Scientist: The binder covers a largely hydrophobic surface of a bacterial transposase family protein, formed by a short helix, neighbouring strands and a loop.

The target sequence is: MNQSLLYHAFGVREGYDYVRTEYHHGTVEFHLAVQSRLLICPHCEGRDVIRRGKRFRRIQTVPIGLKPVFLVTEVPRCQCRQCGQVFEVAPLLPRPMSTTPNG

The starting minibinder, 94 residues long, is: SLIEAFVDKEFEEFKRDLKKTSPKKIDNEFLFKVYTMAAYFQKEFLKASPKEREEIKRLMEKHYNLISKLAKKYNVSPEIIEEYKETLEEIINQ

Computed backbone of the complex, before any changes:
């Protein structure tokens, strides 16, 4: 249910879990978590990784009517068990200026 | 239409999900539903022809009435449904 709506409305692809919605003074926030399938070492392409913390990134997307909308996603910090490299998993979320790619 | 089929499917799934939802999380479920449906309606409305926009307005009204009735059943905070109506009006009038 939640994944289908986020994809159709905001282009949120597989690999993100819906956490919660917040509404504050005309601003809408959708909070997202990152699935383990997105945790891939950029150096050795290994998937045997450990989460070593996270930060959050607030990404503005298409407003709904007059209401600003943000996707708030975790940005996991991971360490690869195979090669030992530490990396962050950058968000793969779309930006509002390209809601129709061919456009 | 494909739009009506999607809206109807999403509403039926929402009804089923609410039956499994704890009372503490009901308002959040409605917040998610109304704003994601509003975003979906806006996306379809903006790319639609004038004739298709009239059909989308009809679907917006249908969905609003259905979600309002469901919100009363689940004792949802009234402002969530009031803001949904305002948001749909903002979409139509932009």
């Amino acid at each position: 249910m939640n994944q289908s709506l986020l994809y159709h409305a905001f282009g949120v692809r597989e690999g993100y879990d819906y956490v919660r919605t917040e509404y504050h003074h005309g601003t809408v926030e959708f909070h997202l978590a990152v699935q383990s399938r997105l945790l891939i070492c950029p150096h050795c392409e290994g998937r045997d990784v450990i989460r070593r913390g996270k930060r959050f990134r607030r990404i503005q997307t298409v407003p709904i009517g007059l209401k600003p909308v943000f996707l708030v996603t975790e940005v996991p910090r991971c360490q690869c068990r195979q090669c030992g490299q530490v990396f962050e998993v950058a968000p793969l979320l779309p930006r509002p200026m390209s809601t129709t790619p061919n456009g | 239409s494909l739009i009506e089929a999607f809206v109807d499917k999403e509403f039926e799934e929402f009804k089923r999900d609410l039956k499994k939802t704890s009372p503490k999380k009901i308002d959040n479920e409605f917040l998610f539903k109304v704003y994601t449906m509003a975003a979906y309606f806006q996306k379809e409305f903006l790319k639609a022809s004038p004739k298709e926009r009239e059909e989308i307005k009809r679907l917006m009204e249908k969905h609003y009435n259905l979600i309002s009735k469901l919100a009363k059943k689940y004792n949802v905070s009234p402002e969530i449904i009031e803001e949904y109506k305002e948001t749909l009006e903002e979409i139509i009038n932009q």

How do they meet?

Colleague: Binder helix 2 lies across target L5, F10, Y18, F30 and I64. Helix 1 flanks target L5, while helix 4 meets target Y23 and the loop around K67. All structures and binding outcomes here come from computation, not laboratory measurement. Each design is compared with the template, the best one so far.

Scientist: Is the substitution T36M, in helix 2, beneficial, detrimental or neutral?

Colleague: Detrimental, in the prediction. Threonine rests against target L5 and F30, and methionine also reaches L6 and F10. Those added contacts don't explain the decline.

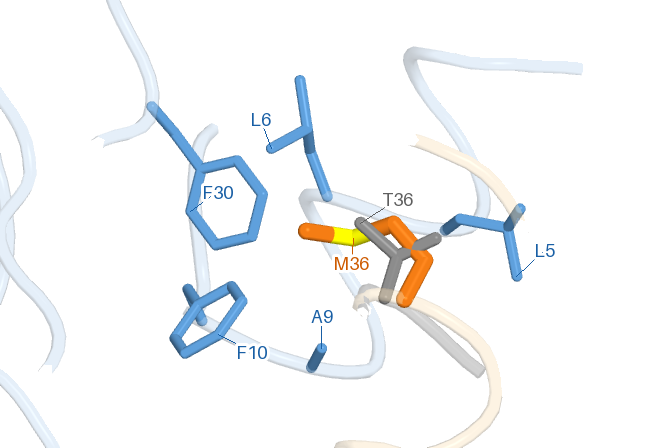
T36M, with the old side chain gray, the new one orange, and target L5, L6, F10 and F30 blue. In every panel, a dashed line is a polar contact in that particular model; the text goes by what most predictions agree on, which may be fewer bonds.

Scientist: Would F6Y, in helix 1, compromise the binder's hold?

Colleague: Unlikely; the predicted hold stays about the same. Phenylalanine contacts target L5 and H8, while tyrosine keeps only L5. The template is unchanged.

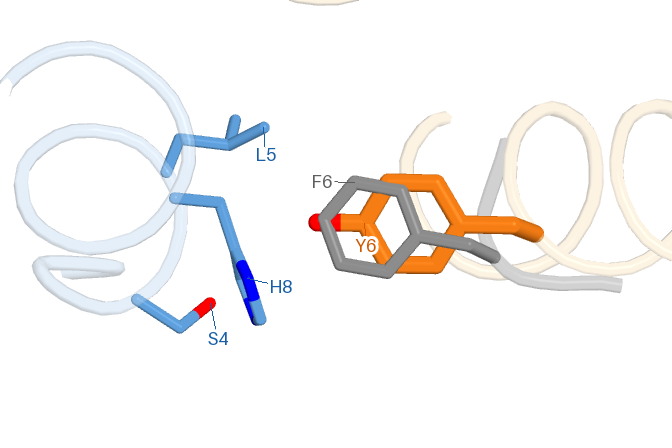
F6Y beside target S4, L5 and H8.

Scientist: Will Y40H, in helix 2, let the binder engage more strongly?

Colleague: Yes, more strongly as modelled, and this design becomes the template. Tyrosine only grazes target A9, histidine makes no consistent contact, and binder Y35 stops touching target K67, so the gain has no evident cause.

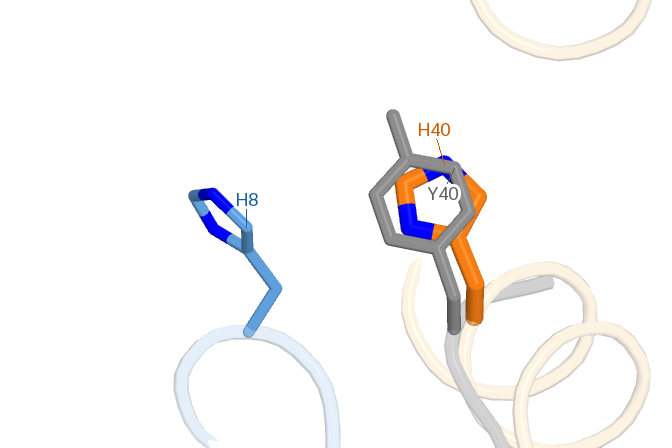
Y40H near target H8.

Scientist: Is the design with E10D, E13Y, M37K and K43E better, worse or the same?

Colleague: Predicted binding is worse. In helix 1, the shorter D10 gives up target L5. In helix 2, E43 still hydrogen-bonds to target H8, whose backbone the lysine bound. Binder positions 13 and 37 lose faint contacts, and F32 loses target L5. No single substitution can be blamed.

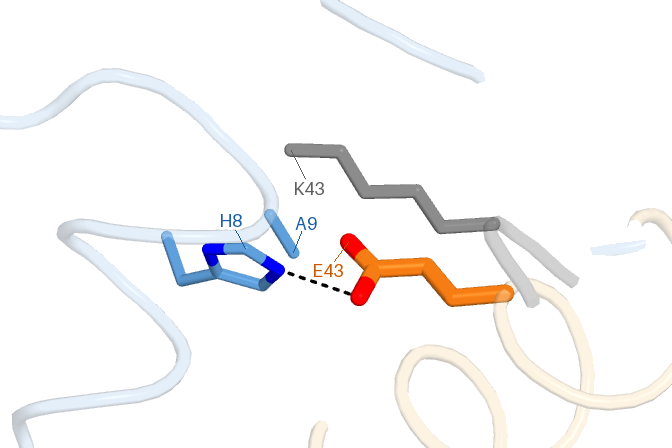
K43E beside target H8 and A9.

Scientist: With F6Y, E10L, E83W and I91A, does it bind more tightly than the template?

Colleague: No; computed binding is far weaker. In helix 4, E83 hydrogen-bonds to target Y23 and forms a salt bridge with K67, whereas tryptophan simply lies against them and V28. That may contribute, though binder L10 also loosens contact with target L5. Positions 6 and 91 remain marginal.

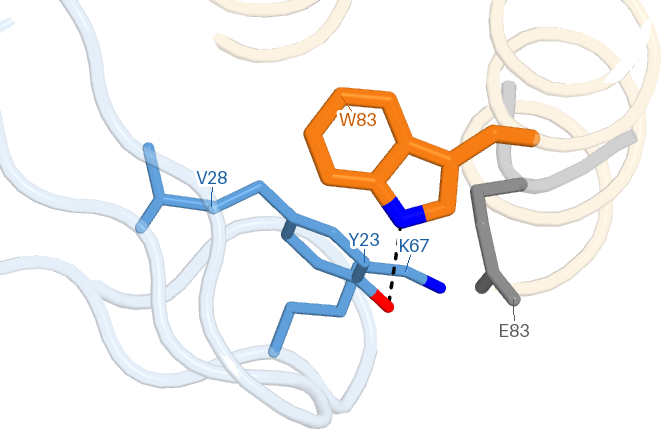
E83W with target Y23, V28 and K67.

Scientist: How would you label A39P, in helix 2?

Colleague: Neutral by prediction, so it isn't kept. Proline retains alanine's contacts with target F10 and I64 and adds A9, while binder E83 loses its salt bridge. Proline often disrupts helices, but seems tolerated here.

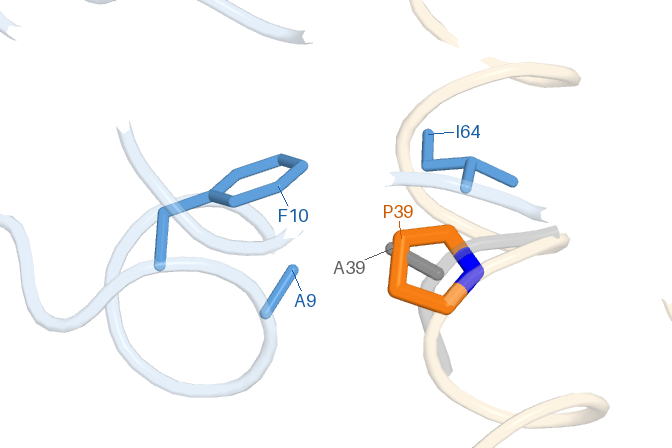
A39P with target A9, F10 and I64.

Scientist: Would F32I, A38E, Q42E and K43E, all in helix 2, loosen the hold?

Colleague: Yes, the expected loss is large, and the binder can't be placed reliably. In the template, F32 nestles among target N2, L5, L6, Y18 and F30, A38 skims target I64, and Q42 and K43 hydrogen-bond to the target backbone. Losing the ring could hurt, as could glutamate's inability to donate hydrogen bonds.

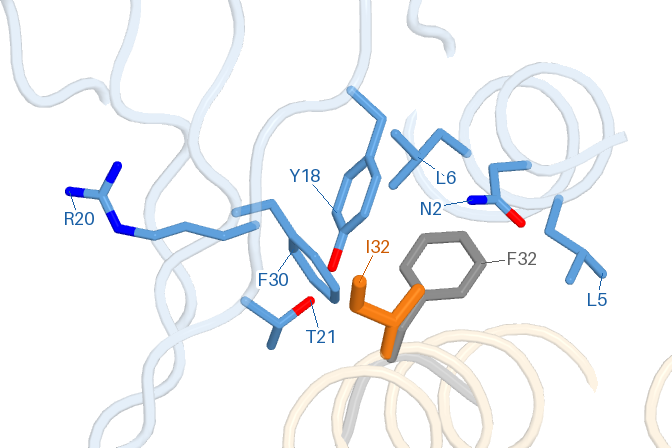
F32I laid onto the template's pose, among target L5, L6, Y18 and F30.

Scientist: Will L31G, Y35H, A39L and E83D strengthen engagement?

Colleague: No, predicted engagement is far weaker, with no dependable binding arrangement. The template's L31 covers target T21, and its Y35 covers target Y23, V28 and I64. Reducing that hydrophobic cover may matter, but so may enlarging binder A39 or shortening E83.

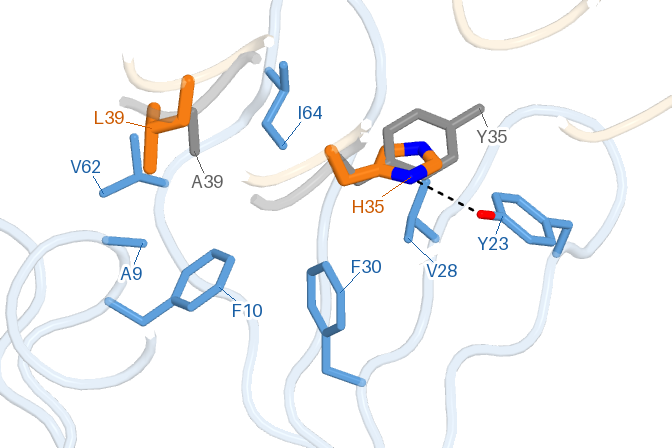
Y35H and A39L with target F10, Y23, V28 and I64.

Scientist: How does E90A, in helix 4, compare with the template?

Colleague: It is predicted to bind worse. Glutamate lies along target G65 and L66, hydrogen-bonds to the L66 backbone and pairs with K67. Alanine keeps only G65, and binder E86 and T87 also lose their polar links to K67. Perhaps so small a side chain supports the loop poorly.

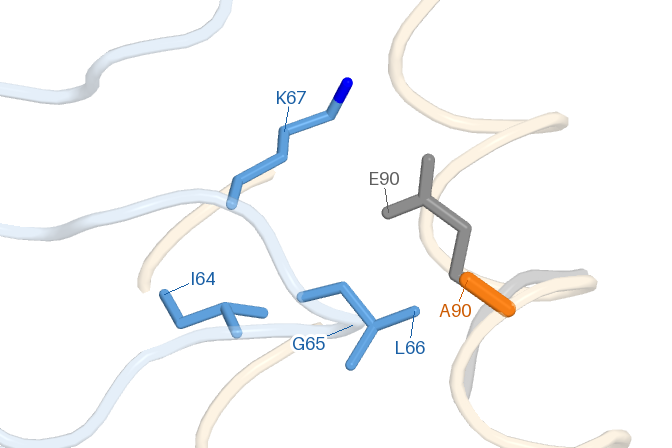
E90A beside target G65, L66 and K67.

Scientist: Does combining F32Y, A39Y, E90A and I91H give tighter binding?

Colleague: No; modelled binding is weaker, and the binder shifts. Its Y32 keeps target Y18 and F30 but loses L5 and L6, and its Y39 loses target F10. Binder A90 and H91 touch target L66, without the former polar bonds. Their individual effects can't be separated.

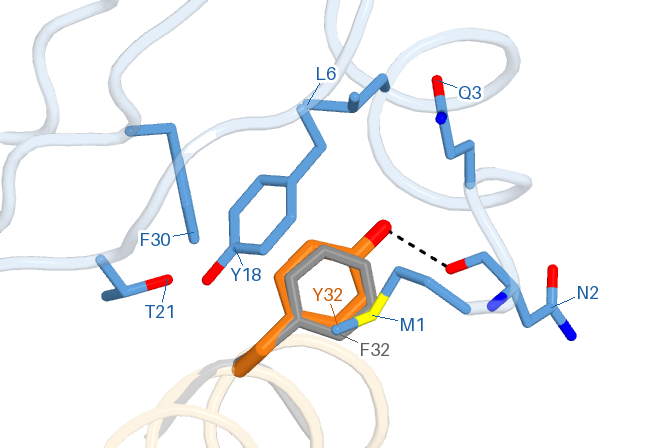
F32Y among target M1, N2, Y18 and F30.

Scientist: Is E83M beneficial, detrimental or neutral?

Colleague: Strongly detrimental, as computed. Methionine still touches target Y23, but loses the hydrogen bond to it and the salt bridge to K67. Since the A39P design loses that bridge without evident cost, the hydrogen bond may matter more.

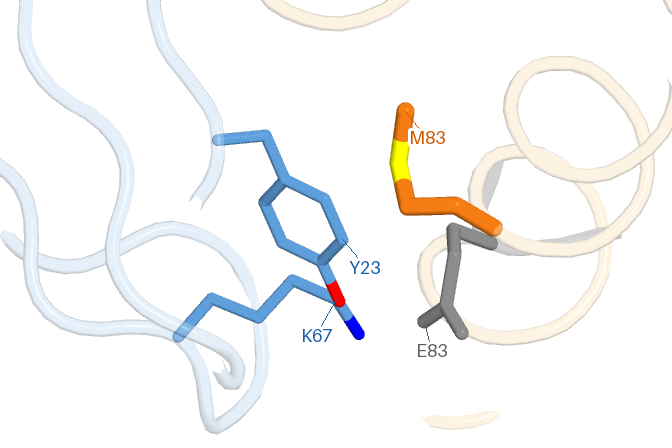
E83M with target Y23 and K67.

Scientist: Would K33M, A38R, A39V and Q94S compromise the hold?

Colleague: Yes, severely, in the prediction. Binder M33 gains packing against target L5, but V39 loses target I64, R38 merely brushes the target loop, and terminal S94 has no lasting contact. The binder moves, and its N28 loses target Y18 and R20. Added bulk at 38 and 39 is one possible cause.

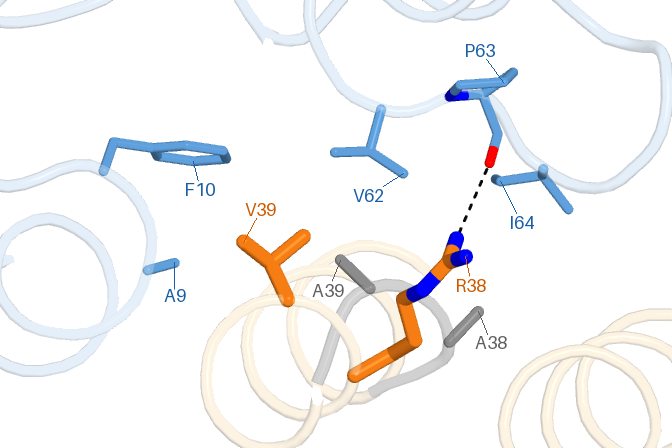
A39V and A38R with target A9, F10, V62, P63 and I64.

Scientist: Will F32P make the binder engage more strongly?

Colleague: No, less strongly as modelled. Proline touches target M1, Y18 and T21, leaving L5, L6 and F30. Binder N28, a turn away, loses its hydrogen bonds to target Y18 and T21, suggesting a local disturbance of the helix.

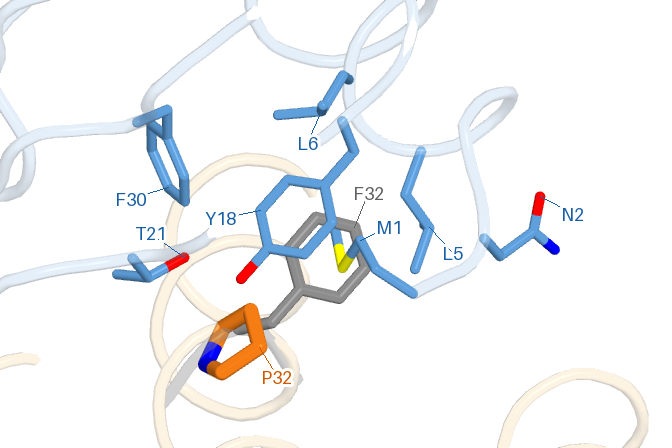
F32P among target M1, Y18, T21 and F30.

Scientist: Is E90Y better, worse or the same?

Colleague: About the same by prediction, so glutamate stays. Tyrosine loses the polar bonds but covers both target G65 and L66. Set against E90A alone, this suggests that covering the loop can make up for losing the charge.

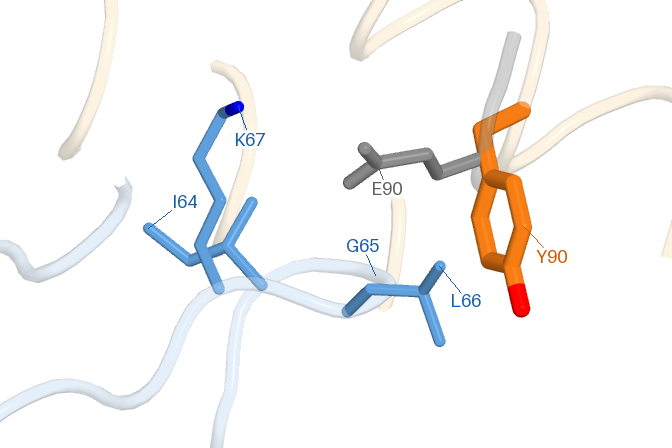
E90Y beside target G65, L66 and K67.

Scientist: Does the design with E13D, F32M, K47F and E83A bind more tightly?

Colleague: No; expected binding is far weaker. Binder M32 loses target N2 and L5, A83 lacks the polar bonds to target Y23 and K67, and positions 13 and 47 lose glancing contacts. The result echoes E83M, although this design isolates nothing.

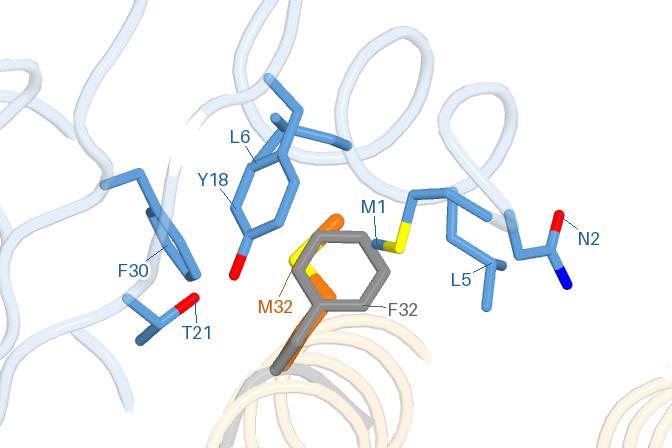
F32M among target L6, Y18 and F30.

Scientist: Which label fits F32L?

Colleague: Detrimental, with a large predicted loss. Leucine keeps target N2, L6, Y18 and F30, losing only L5. Hydrophobicity alone seems insufficient; the broad, flat ring probably fills this site better.

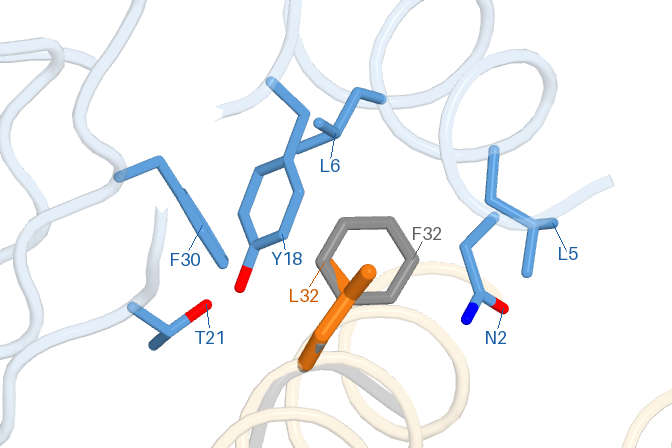
F32L among target L5, L6, Y18 and F30.

Scientist: Would Y35F, in helix 2, weaken the hold?

Colleague: Unlikely; the hold is predicted to tighten, and this becomes the template. The ring keeps target Y23, V28 and I64 and adds K67. Removing the hydroxyl may suit these mostly nonpolar surroundings, since burying an unpaired polar group is costly.

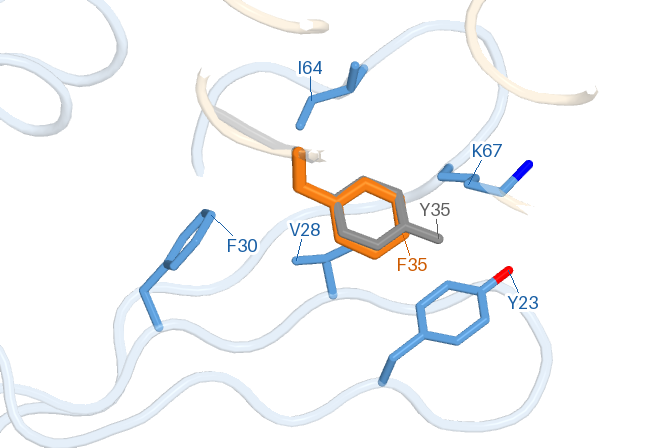
Y35F with target Y23, V28, I64 and K67.

Scientist: Will V7F, E29D, T36M and I67M let the binder engage more strongly?

Colleague: Yes, more strongly in the prediction, and all are kept. Binder M36 adds target L6 and F10, while F7, D29 and M67 make no persistent contact. Binder F35 gains target F30, and although F32 loses target L5, M37 now packs against it and H40 hydrogen-bonds to its backbone. T36M alone fares worse in the starting design, so its surroundings may matter, and no substitution earns sole credit.

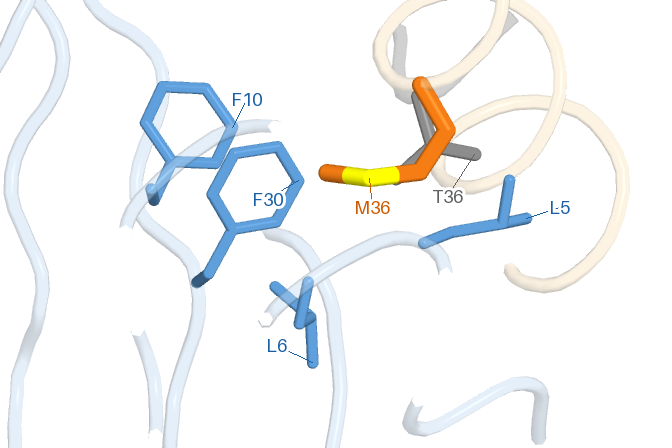
T36M with target L5, L6, F10 and F30.

Scientist: Which design is best overall?

Colleague: The one carrying V7F, E29D, Y35F, T36M, Y40H and I67M. It is predicted to bind far better than the start, with a confidently modelled interface.

Its sequence is: SLIEAFFDKEFEEFKRDLKKTSPKKIDNDFLFKVFMMAAHFQKEFLKASPKEREEIKRLMEKHYNLMSKLAKKYNVSPEIIEEYKETLEEIINQ

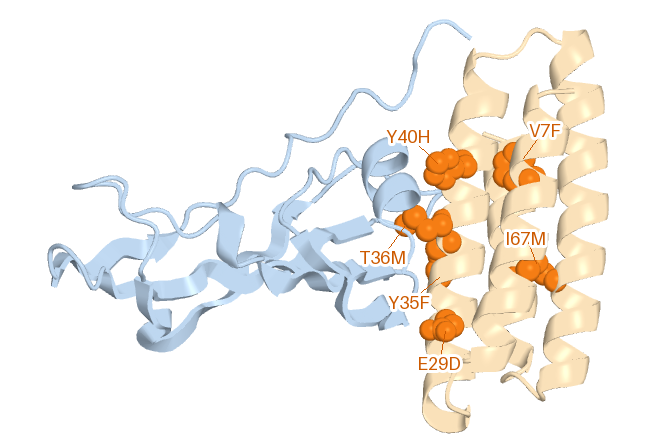
The final complex, with the target pale blue, the binder pale orange and side chains that differ from the start as orange spheres.

Scientist: What does this target want from a binder?

Colleague: The predictions favor a hydrophobic face on helix 2, with phenylalanine at 32 against target L6, Y18 and F30, and phenylalanine at 35 against target Y23, V28 and I64. A compact residue suits position 39, and histidine beats tyrosine at 40. Methionine at 36 is supported only in combination.

Around that face, binder N28, Q42 and K43 supply hydrogen bonds, though none is tested alone. In helix 4, the predictions favor glutamate at 83 for target Y23 and K67, and a side chain at 90 long enough to cover target G65 and L66. They argue against replacing binder F32, making 83 nonpolar or trimming 90 to alanine, and, less certainly, against combinations that add bulk at 38 and 39.